Client: The target is a bacterial ClpX-type ZB domain-containing protein, or one domain of it. Its site spans helices and neighbouring loops, facing a three-helix minibinder of 72 residues.

Target sequence: MLALPKRKLRCSFCKKSETQVSRLIGGAAGGYICEDCVGVCNKILDAAPSPFKSWDGLSDEQLLSSIKASEASVAALHSLIHAQVAALRKREVSWTAIGKALGVSRQAAWERFS

Starting binder: NDSPESVRLRQQILVSYLAFMNQMAITSSRERVEKLHDAFVELMKRADGSDDMLEIMEKHAKVVLEIVDERQ

Here is the predicted structure of the unmutated complex.
């Protein structure tokens, strides 16, 4: 006789268990999403533009605005990396380990983030 | 106590947010940008996103709204 597994399924987004939400929907990668988080995703999709089609459909002005927005995205991701490295350094993780994670030398990591 | 999966999810939410907001800058109204931003902020908060991540999103939204306002 097999014992029943005693594992709570949880929403991968909000971490609420199957007993705290109305429904969990499973994905192929083993993650789950609850009905409430689906509702938030629906708000996102309702507001979002159609998926990108091609640069050929953009005017010069639109494409110039797009590169300005893209540069802001680069700055956003740089800020994220700086925050992550700062957190690692607060935990005293070595510059060698940080460099290895970034695919650069210890000295390059130190120069970039010190 | 963050799991690798939770960290990856928050990063994926941020990347999706940046992509959607950049498309909105080209074609959408201030109202739609604000609705999309607010929905993504709610999702990031549900995913236990840090104040640093929320601040990054706020700074990006300011740039997108500036582009939208100059277009109108």
């Amino acid at each position: 006789m097999l014992a029943l597994p005693k594992r709570k399924l949880r929403c991968s987004f909000c971490k609420k268990s199957e007993t705290q939400v109305s429904r969990l929907i499973g994905g192929a990668a083993g993650g789950y999403i609850c009905e409430d988080c689906v509702g938030v995703c629906n708000k996102i999709l309702d507001a979002a533009p159609s998926p990108f089609k091609s640069w050929d459909g953009l005017s010069d002005e639109q494409l110039l605005s797009s590169i300005k927005a893209s540069e802001a995205s680069v700055a956003a991701l740089h800020s994220l990396i700086h925050a992550q490295v700062a957190a690692l350094r607060k935990r005293e993780v070595s510059w060698t380990a940080i460099g290895k994670a970034l695919g650069v030398s210890r000295q390059a990591a130190w120069e970039r983030f010190s | 106590n963050d799991s690798p999966e939770s960290v990856r999810l928050r990063q994926q939410i941020l990347v999706s947010y940046l992509a959607f907001m950049n498309q909105m800058a080209i074609t959408s109204s201030r109202e739609r940008v604000e609705k999309l931003h607010d929905a993504f902020v709610e999702l990031m908060k549900r995913a236990d996103g840090s104040d640093d991540m929320l601040e990054i999103m706020e700074k990006h939204a300011k740039v997108v709204l500036e582009i939208v306002d100059e277009r109108q």

Consultant: Every structure and outcome here comes from computation, so better and worse describe predictions, not measured affinities. Each candidate carries substitutions in the binder and is compared with the parent sequence, the best design so far.

Client: What does p.Glu42Tyr do?

Consultant: Glu42, in helix 2, rests against target Val40 and forms a salt bridge with target Lys43. The candidate is predicted to bind worse. It has no reliable pose, but losing the charge pair is a plausible cause.

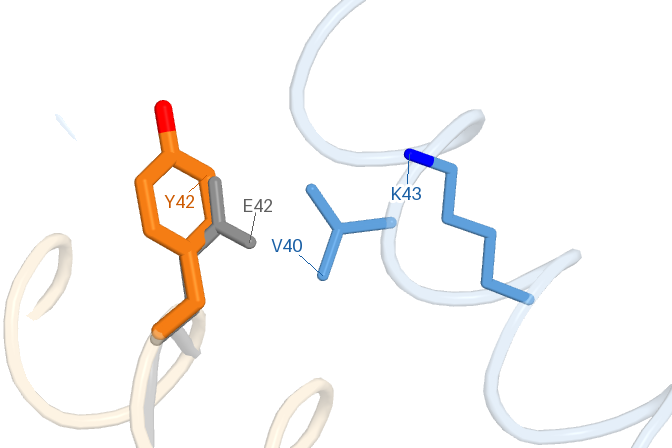
Substitution p.Glu42Tyr near target Val40 and Lys43, with the old side chain gray, the new one orange and target residues blue. Dashes in these pictures mark polar contacts in a single prediction; the text goes by what most predictions agree on, which may be fewer bonds.

Client: And p.Asn22Arg, in helix 1?

Consultant: Asn22 hydrogen-bonds to the target's Ser73 and Ala69 backbone. This candidate is predicted to bind better and becomes the parent sequence. Arginine keeps the Ser73 bond and lies along target Ala69, Ser70 and Ser73, while binder His60 gains hydrogen bonds to Ser73. The longer side chain probably covers these small residues more fully.

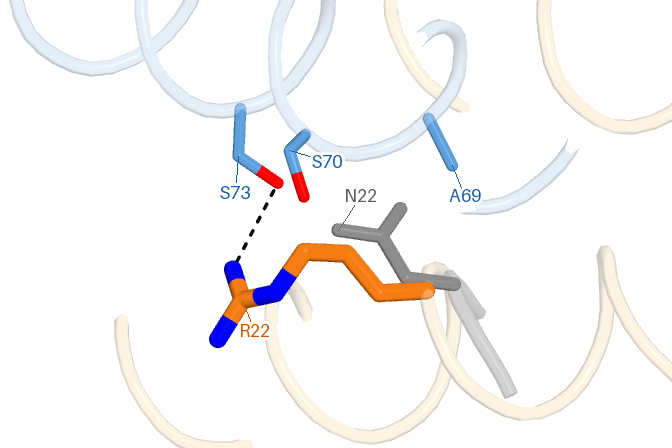
Substitution p.Asn22Arg beside target Ala69, Ser70 and Ser73.

Client: What about p.Val15Leu, p.Phe20Leu and p.Phe40Tyr together?

Consultant: In helix 1, Val15 has no steady partner and Phe20 touches target Ala48; in helix 2, Phe40 meets target Ile44. The combination is predicted to bind better, so all three carry forward. Leu15 grazes target Leu77, Leu20 meets target Pro49, and Tyr40 stays on Ile44. Nonpolar fit may improve, though no single substitution can take the credit.

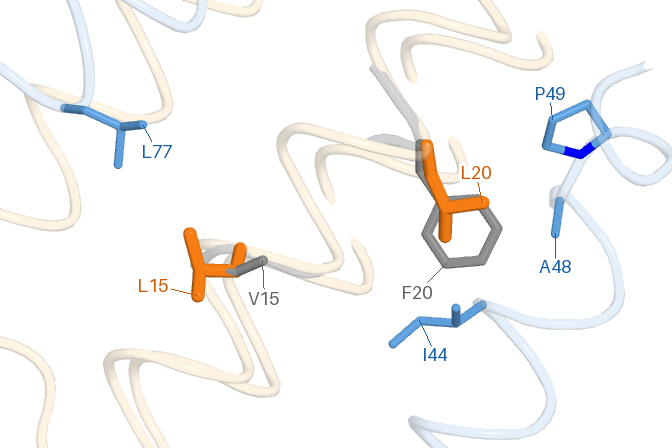
Substitutions p.Phe20Leu and p.Val15Leu with target Ile44, Ala48, Pro49 and Leu77.

Client: How does p.Arg22Asn with p.Tyr40Phe fare?

Consultant: Arg22 covers target Ala69, Ser70 and Ser73, and Tyr40 touches target Ile44. With both reverted, the design is predicted to bind far worse. Phe40 still reaches Ile44, but Asn22 covers less and binder His60 loses its hydrogen bonds, which may explain part of the drop.

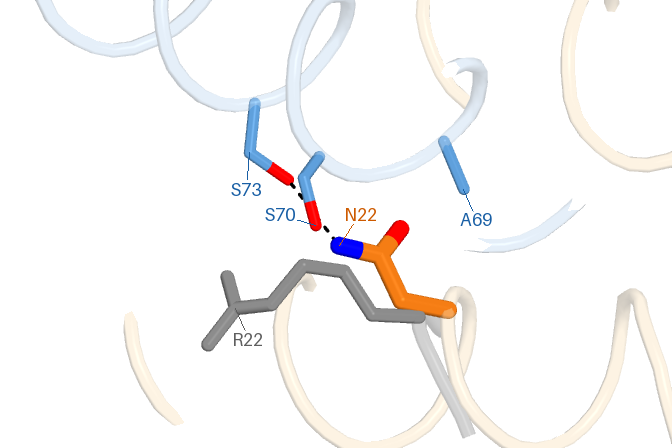
Substitution p.Arg22Asn with target Ala69, Ser70 and Ser73.

Client: Suppose p.Arg22Leu, p.Gln23Phe and p.Ala39Ile are combined?

Consultant: Arg22 bonds to target Ser73, Gln23 lies against target Pro49 and Phe52, and Ala39 sits against target Lys43 and Ile44. This candidate is predicted to bind far worse and has no dependable pose. Lost hydrogen bonding or crowding by larger side chains could be responsible.

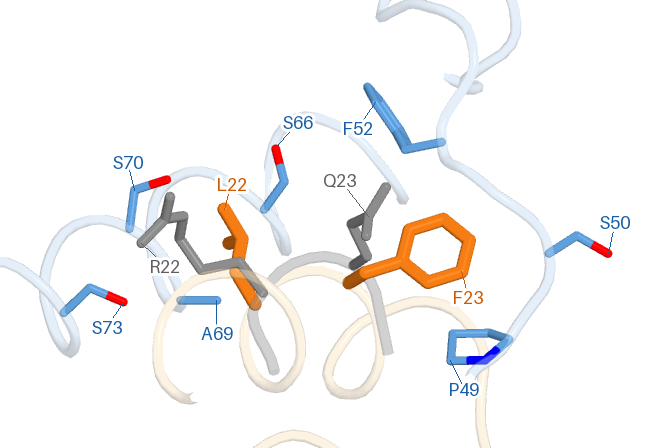
Substitutions p.Gln23Phe and p.Arg22Leu near target Pro49, Phe52, Ala69, Ser70 and Ser73.

Client: What happens with p.Arg32Val and p.Ile67Tyr?

Consultant: Arg32, in helix 2, hydrogen-bonds to the target backbone at Ala47 and Ala48. Ile67, in helix 3, contacts target Lys68 and Ala69. The pair is predicted to bind far worse, leaving the pose uncertain. Valine's side chain cannot donate hydrogen bonds and tyrosine may be too bulky, but their effects cannot be separated.

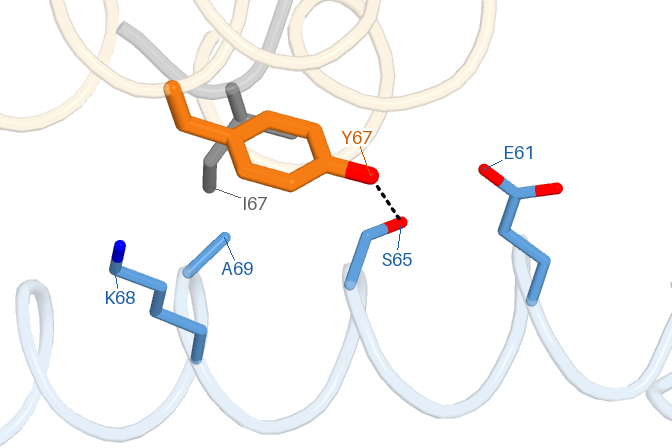
Substitution p.Ile67Tyr among target Glu61, Ser65, Lys68 and Ala69.

Client: And p.Arg22Asn alone?

Consultant: Arg22 spans target Ala69, Ser70 and Ser73. Without it, the design is predicted to bind worse. Asn22 bonds to Ser73 and the Ala69 backbone, but binder His60 again loses its hydrogen bonds, suggesting that arginine supports them. The drop is larger when p.Tyr40Phe is included, so Tyr40 probably helps too, although its contacts do not show why.

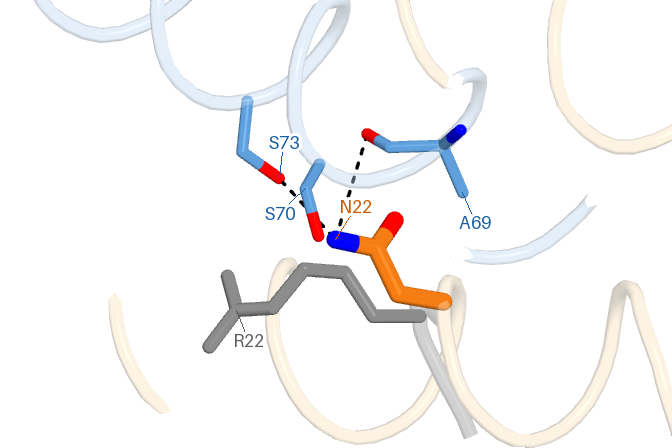
Substitution p.Arg22Asn facing target Ala69, Ser70 and Ser73.

Client: What does p.Val63Ala change?

Consultant: Val63, in helix 3, touches target Lys68 and Ala72. The candidate is predicted to bind about as well, and the parent sequence stays. Alanine only brushes Ala72, so valine's extra packing seems dispensable.

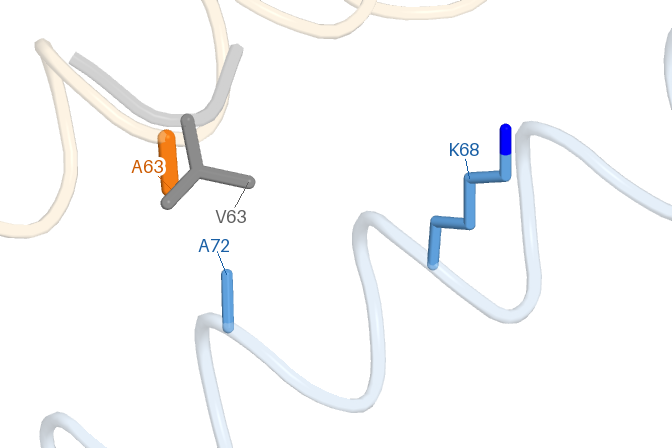
Substitution p.Val63Ala beside target Lys68 and Ala72.

Client: How about p.Gln11Asn, p.Arg22Asn and p.Asp52Glu?

Consultant: Gln11 and Asp52 graze target Gln84 and Ala83 respectively, while Arg22 lies along the patch around target Ser73. Together the substitutions are predicted to make binding worse. Asn11 skims target Leu80, binder Met53 gains contact with it, and Glu52 has no steady partner. Binder His60 loses its bonds as before, so the change at 22 could account for the result.

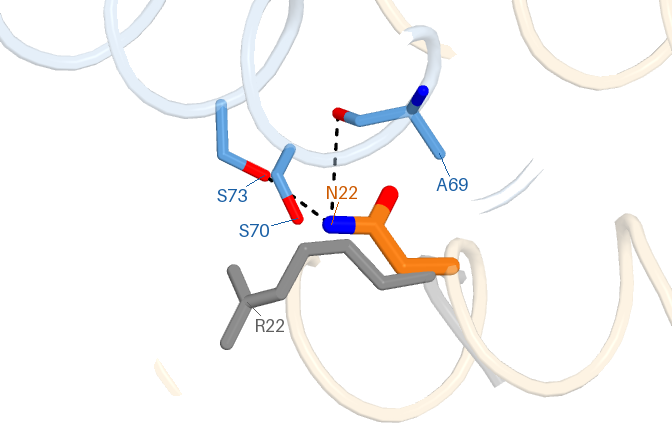
Substitution p.Arg22Asn against target Ala69, Ser70 and Ser73.

Client: What is the prediction for p.His60Phe?

Consultant: His60, in helix 3, touches target Ala72 and hydrogen-bonds to both the side chain and backbone of target Ser73. The phenylalanine version is predicted to bind worse. Its ring touches both residues but lacks histidine's nitrogens, which suggests that the hydrogen bonds matter beyond packing alone.

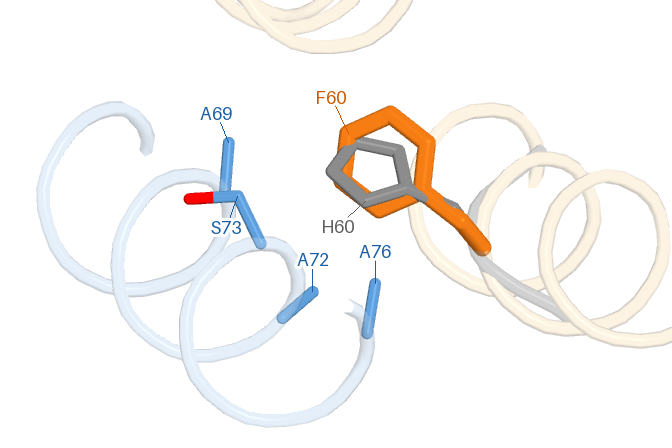
Substitution p.His60Phe with target Ala69, Ala72, Ser73 and Ala76.

Client: And for p.Arg32Gln?

Consultant: Arg32 bonds to the backbone of target Ala47 and Ala48, where a helix ends. This candidate is predicted to bind worse. Glutamine scarcely reaches Ala47. Exposed carbonyls at a helix end probably favor arginine's length and positive charge.

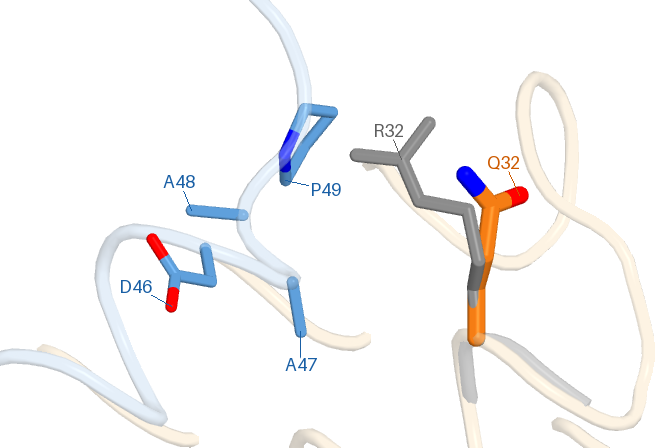
Substitution p.Arg32Gln near target Asp46, Ala47, Ala48 and Pro49.

Client: What comes of p.Glu42His with p.Val63Gly?

Consultant: Glu42 pairs with target Lys43 and touches target Val40; Val63 meets target Lys68 and Ala72. The resulting design is predicted to bind far worse. His42 keeps Val40 but loses the salt bridge, Gly63 has no steady contact, and binder Arg46 leaves Val40. Both the lost charge and glycine's tendency to loosen helices may contribute.

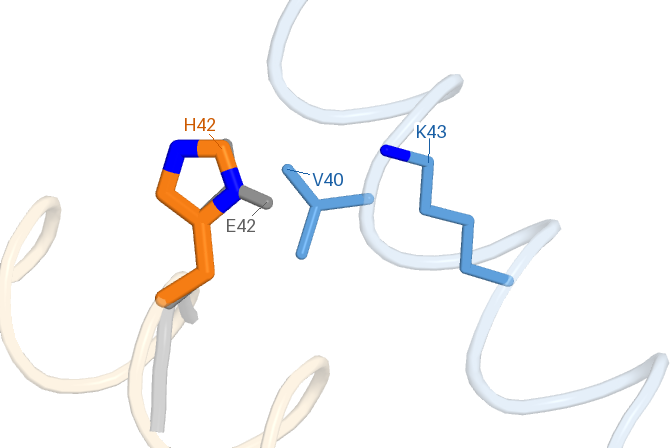
Substitution p.Glu42His beside target Val40 and Lys43.

Client: And p.Glu5Arg with p.Met24Tyr?

Consultant: Both are in helix 1, where Glu5 has no steady partner and Met24 touches target Pro49. This pair is predicted to bind far worse. Arg5 skims target Ala29 to Gly31. Tyr24 bonds to the backbone of target Ala47 and Ala48, while binder Arg32 loses its Ala48 bond and binder Leu36 leaves Ala47. Tyrosine may be displacing more useful contacts, though its effect is not isolated.

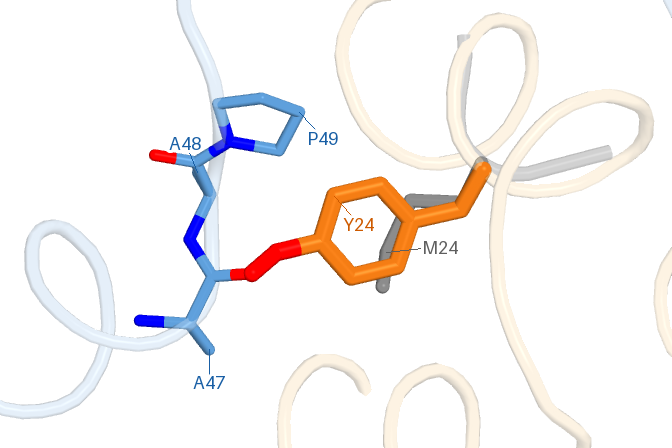
Substitution p.Met24Tyr with target Ala47, Ala48 and Pro49.

Client: How do p.Gln11Asn and p.Arg32Gln do together?

Consultant: Gln11 brushes target Gln84, and Arg32 holds the target backbone at Ala47 and Ala48. The candidate is predicted to bind worse. Asn11 has no steady contact and Gln32 hardly meets Ala47, although binder Asp52 settles against target Ala83. This resembles p.Arg32Gln alone, pointing again to the lost backbone bonds.

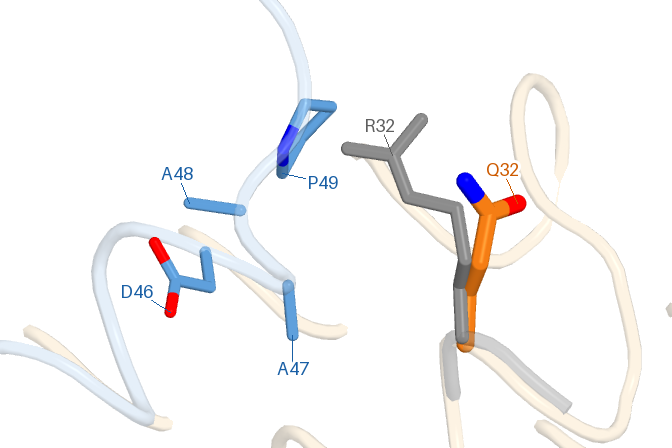
Substitution p.Arg32Gln facing target Asp46, Ala47, Ala48 and Pro49.

Client: What about p.Gln11Tyr?

Consultant: Gln11, in helix 1, makes only glancing contact with target Gln84. Predicted binding is essentially unchanged, so the parent sequence stays. Tyr11 rests on target Leu80 and binder Ile26 gains target Phe52, but these contacts apparently add little.

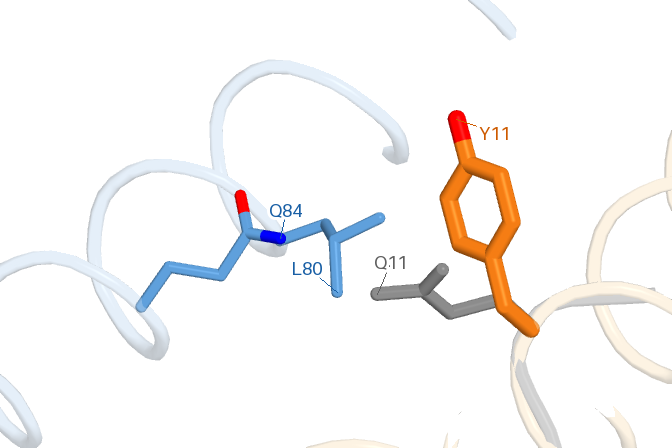
Substitution p.Gln11Tyr near target Leu80 and Gln84.

Client: And p.Leu18Arg with p.Arg46Pro?

Consultant: Leu18, in helix 1, sits on target Ala76 and Leu77. Arg46, in helix 2, contacts target Cys14, Asp36, Cys37 and Val40, close to the like charge of target Lys16. The combination is predicted to bind far worse, and no trustworthy pose emerges. A charge on a nonpolar patch and a proline within a helix are both plausible causes.

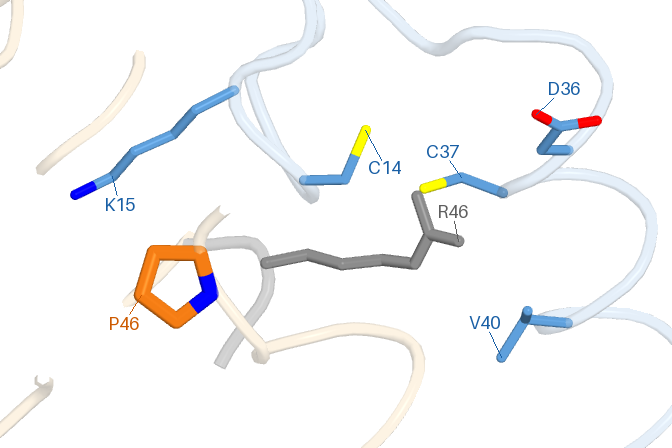
Substitution p.Arg46Pro among target Cys14, Lys15, Asp36, Cys37 and Val40.

Client: What do p.Asn1Asp and p.Met24Ala do?

Consultant: Asn1, at the binder's amino terminus, touches target Arg91, and Met24 lies on target Pro49. This candidate is predicted to bind better and becomes the parent sequence. Asp1 grazes target Lys15, and Ala24 keeps Pro49. Binder Arg32 gains a backbone bond to target Asp46 and packing against target Ala47. Alanine may leave arginine more room, and aspartate may suit the nearby lysine, but neither is tested alone.

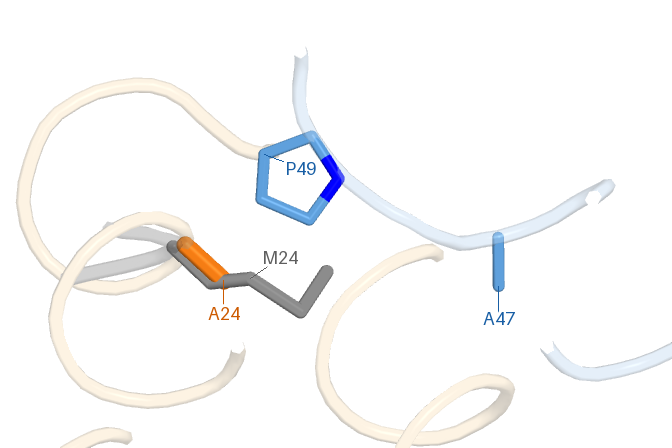
Substitution p.Met24Ala beside target Ala47 and Pro49.

Client: Which design is best overall?

Consultant: That one, carrying p.Asn1Asp, p.Val15Leu, p.Phe20Leu, p.Asn22Arg, p.Met24Ala and p.Phe40Tyr. It is predicted to bind far better than the start, with a confidently modelled interface.

Final binder: DDSPESVRLRQQILLSYLALMRQAAITSSRERVEKLHDAYVELMKRADGSDDMLEIMEKHAKVVLEIVDERQ

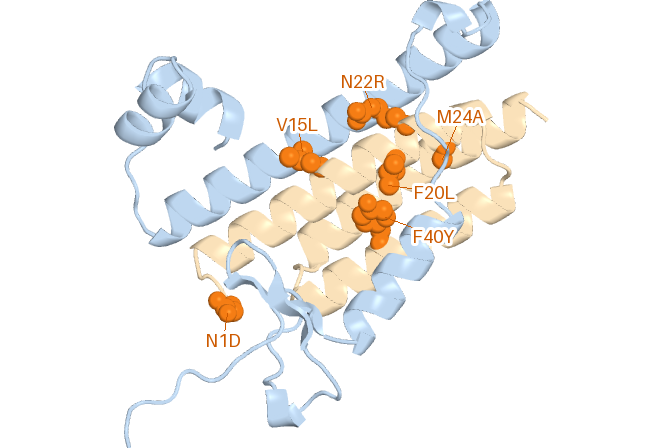
The whole final complex, with the target pale blue, the binder pale orange and side chains that differ from the start as orange spheres.

Client: So what does this target want from a binder?

Consultant: The predictions favor Arg22 and His60 hydrogen-bonding to target Ser73, Arg32 reaching the target backbone from Asp46 to Ala48, and Glu42 pairing with target Lys43. Single substitutions support each of these.

Combined substitutions suggest, less firmly, leucine at binder positions 15, 18 and 20, tyrosine at 40, and a small residue at 24. In the model, binder Leu36 and Leu43 also cover target Ile44, and binder Glu66 and Glu70 pair with target Lys68, though no candidate varies them. Binder position 11 tolerates tyrosine, and 63 tolerates alanine.

The predictions disfavor trading the key polar side chains for ones that merely pack or fall short. They also caution, from combinations only, against a bulky ring at 24, charge at 18, and glycine or proline within the binder's helices.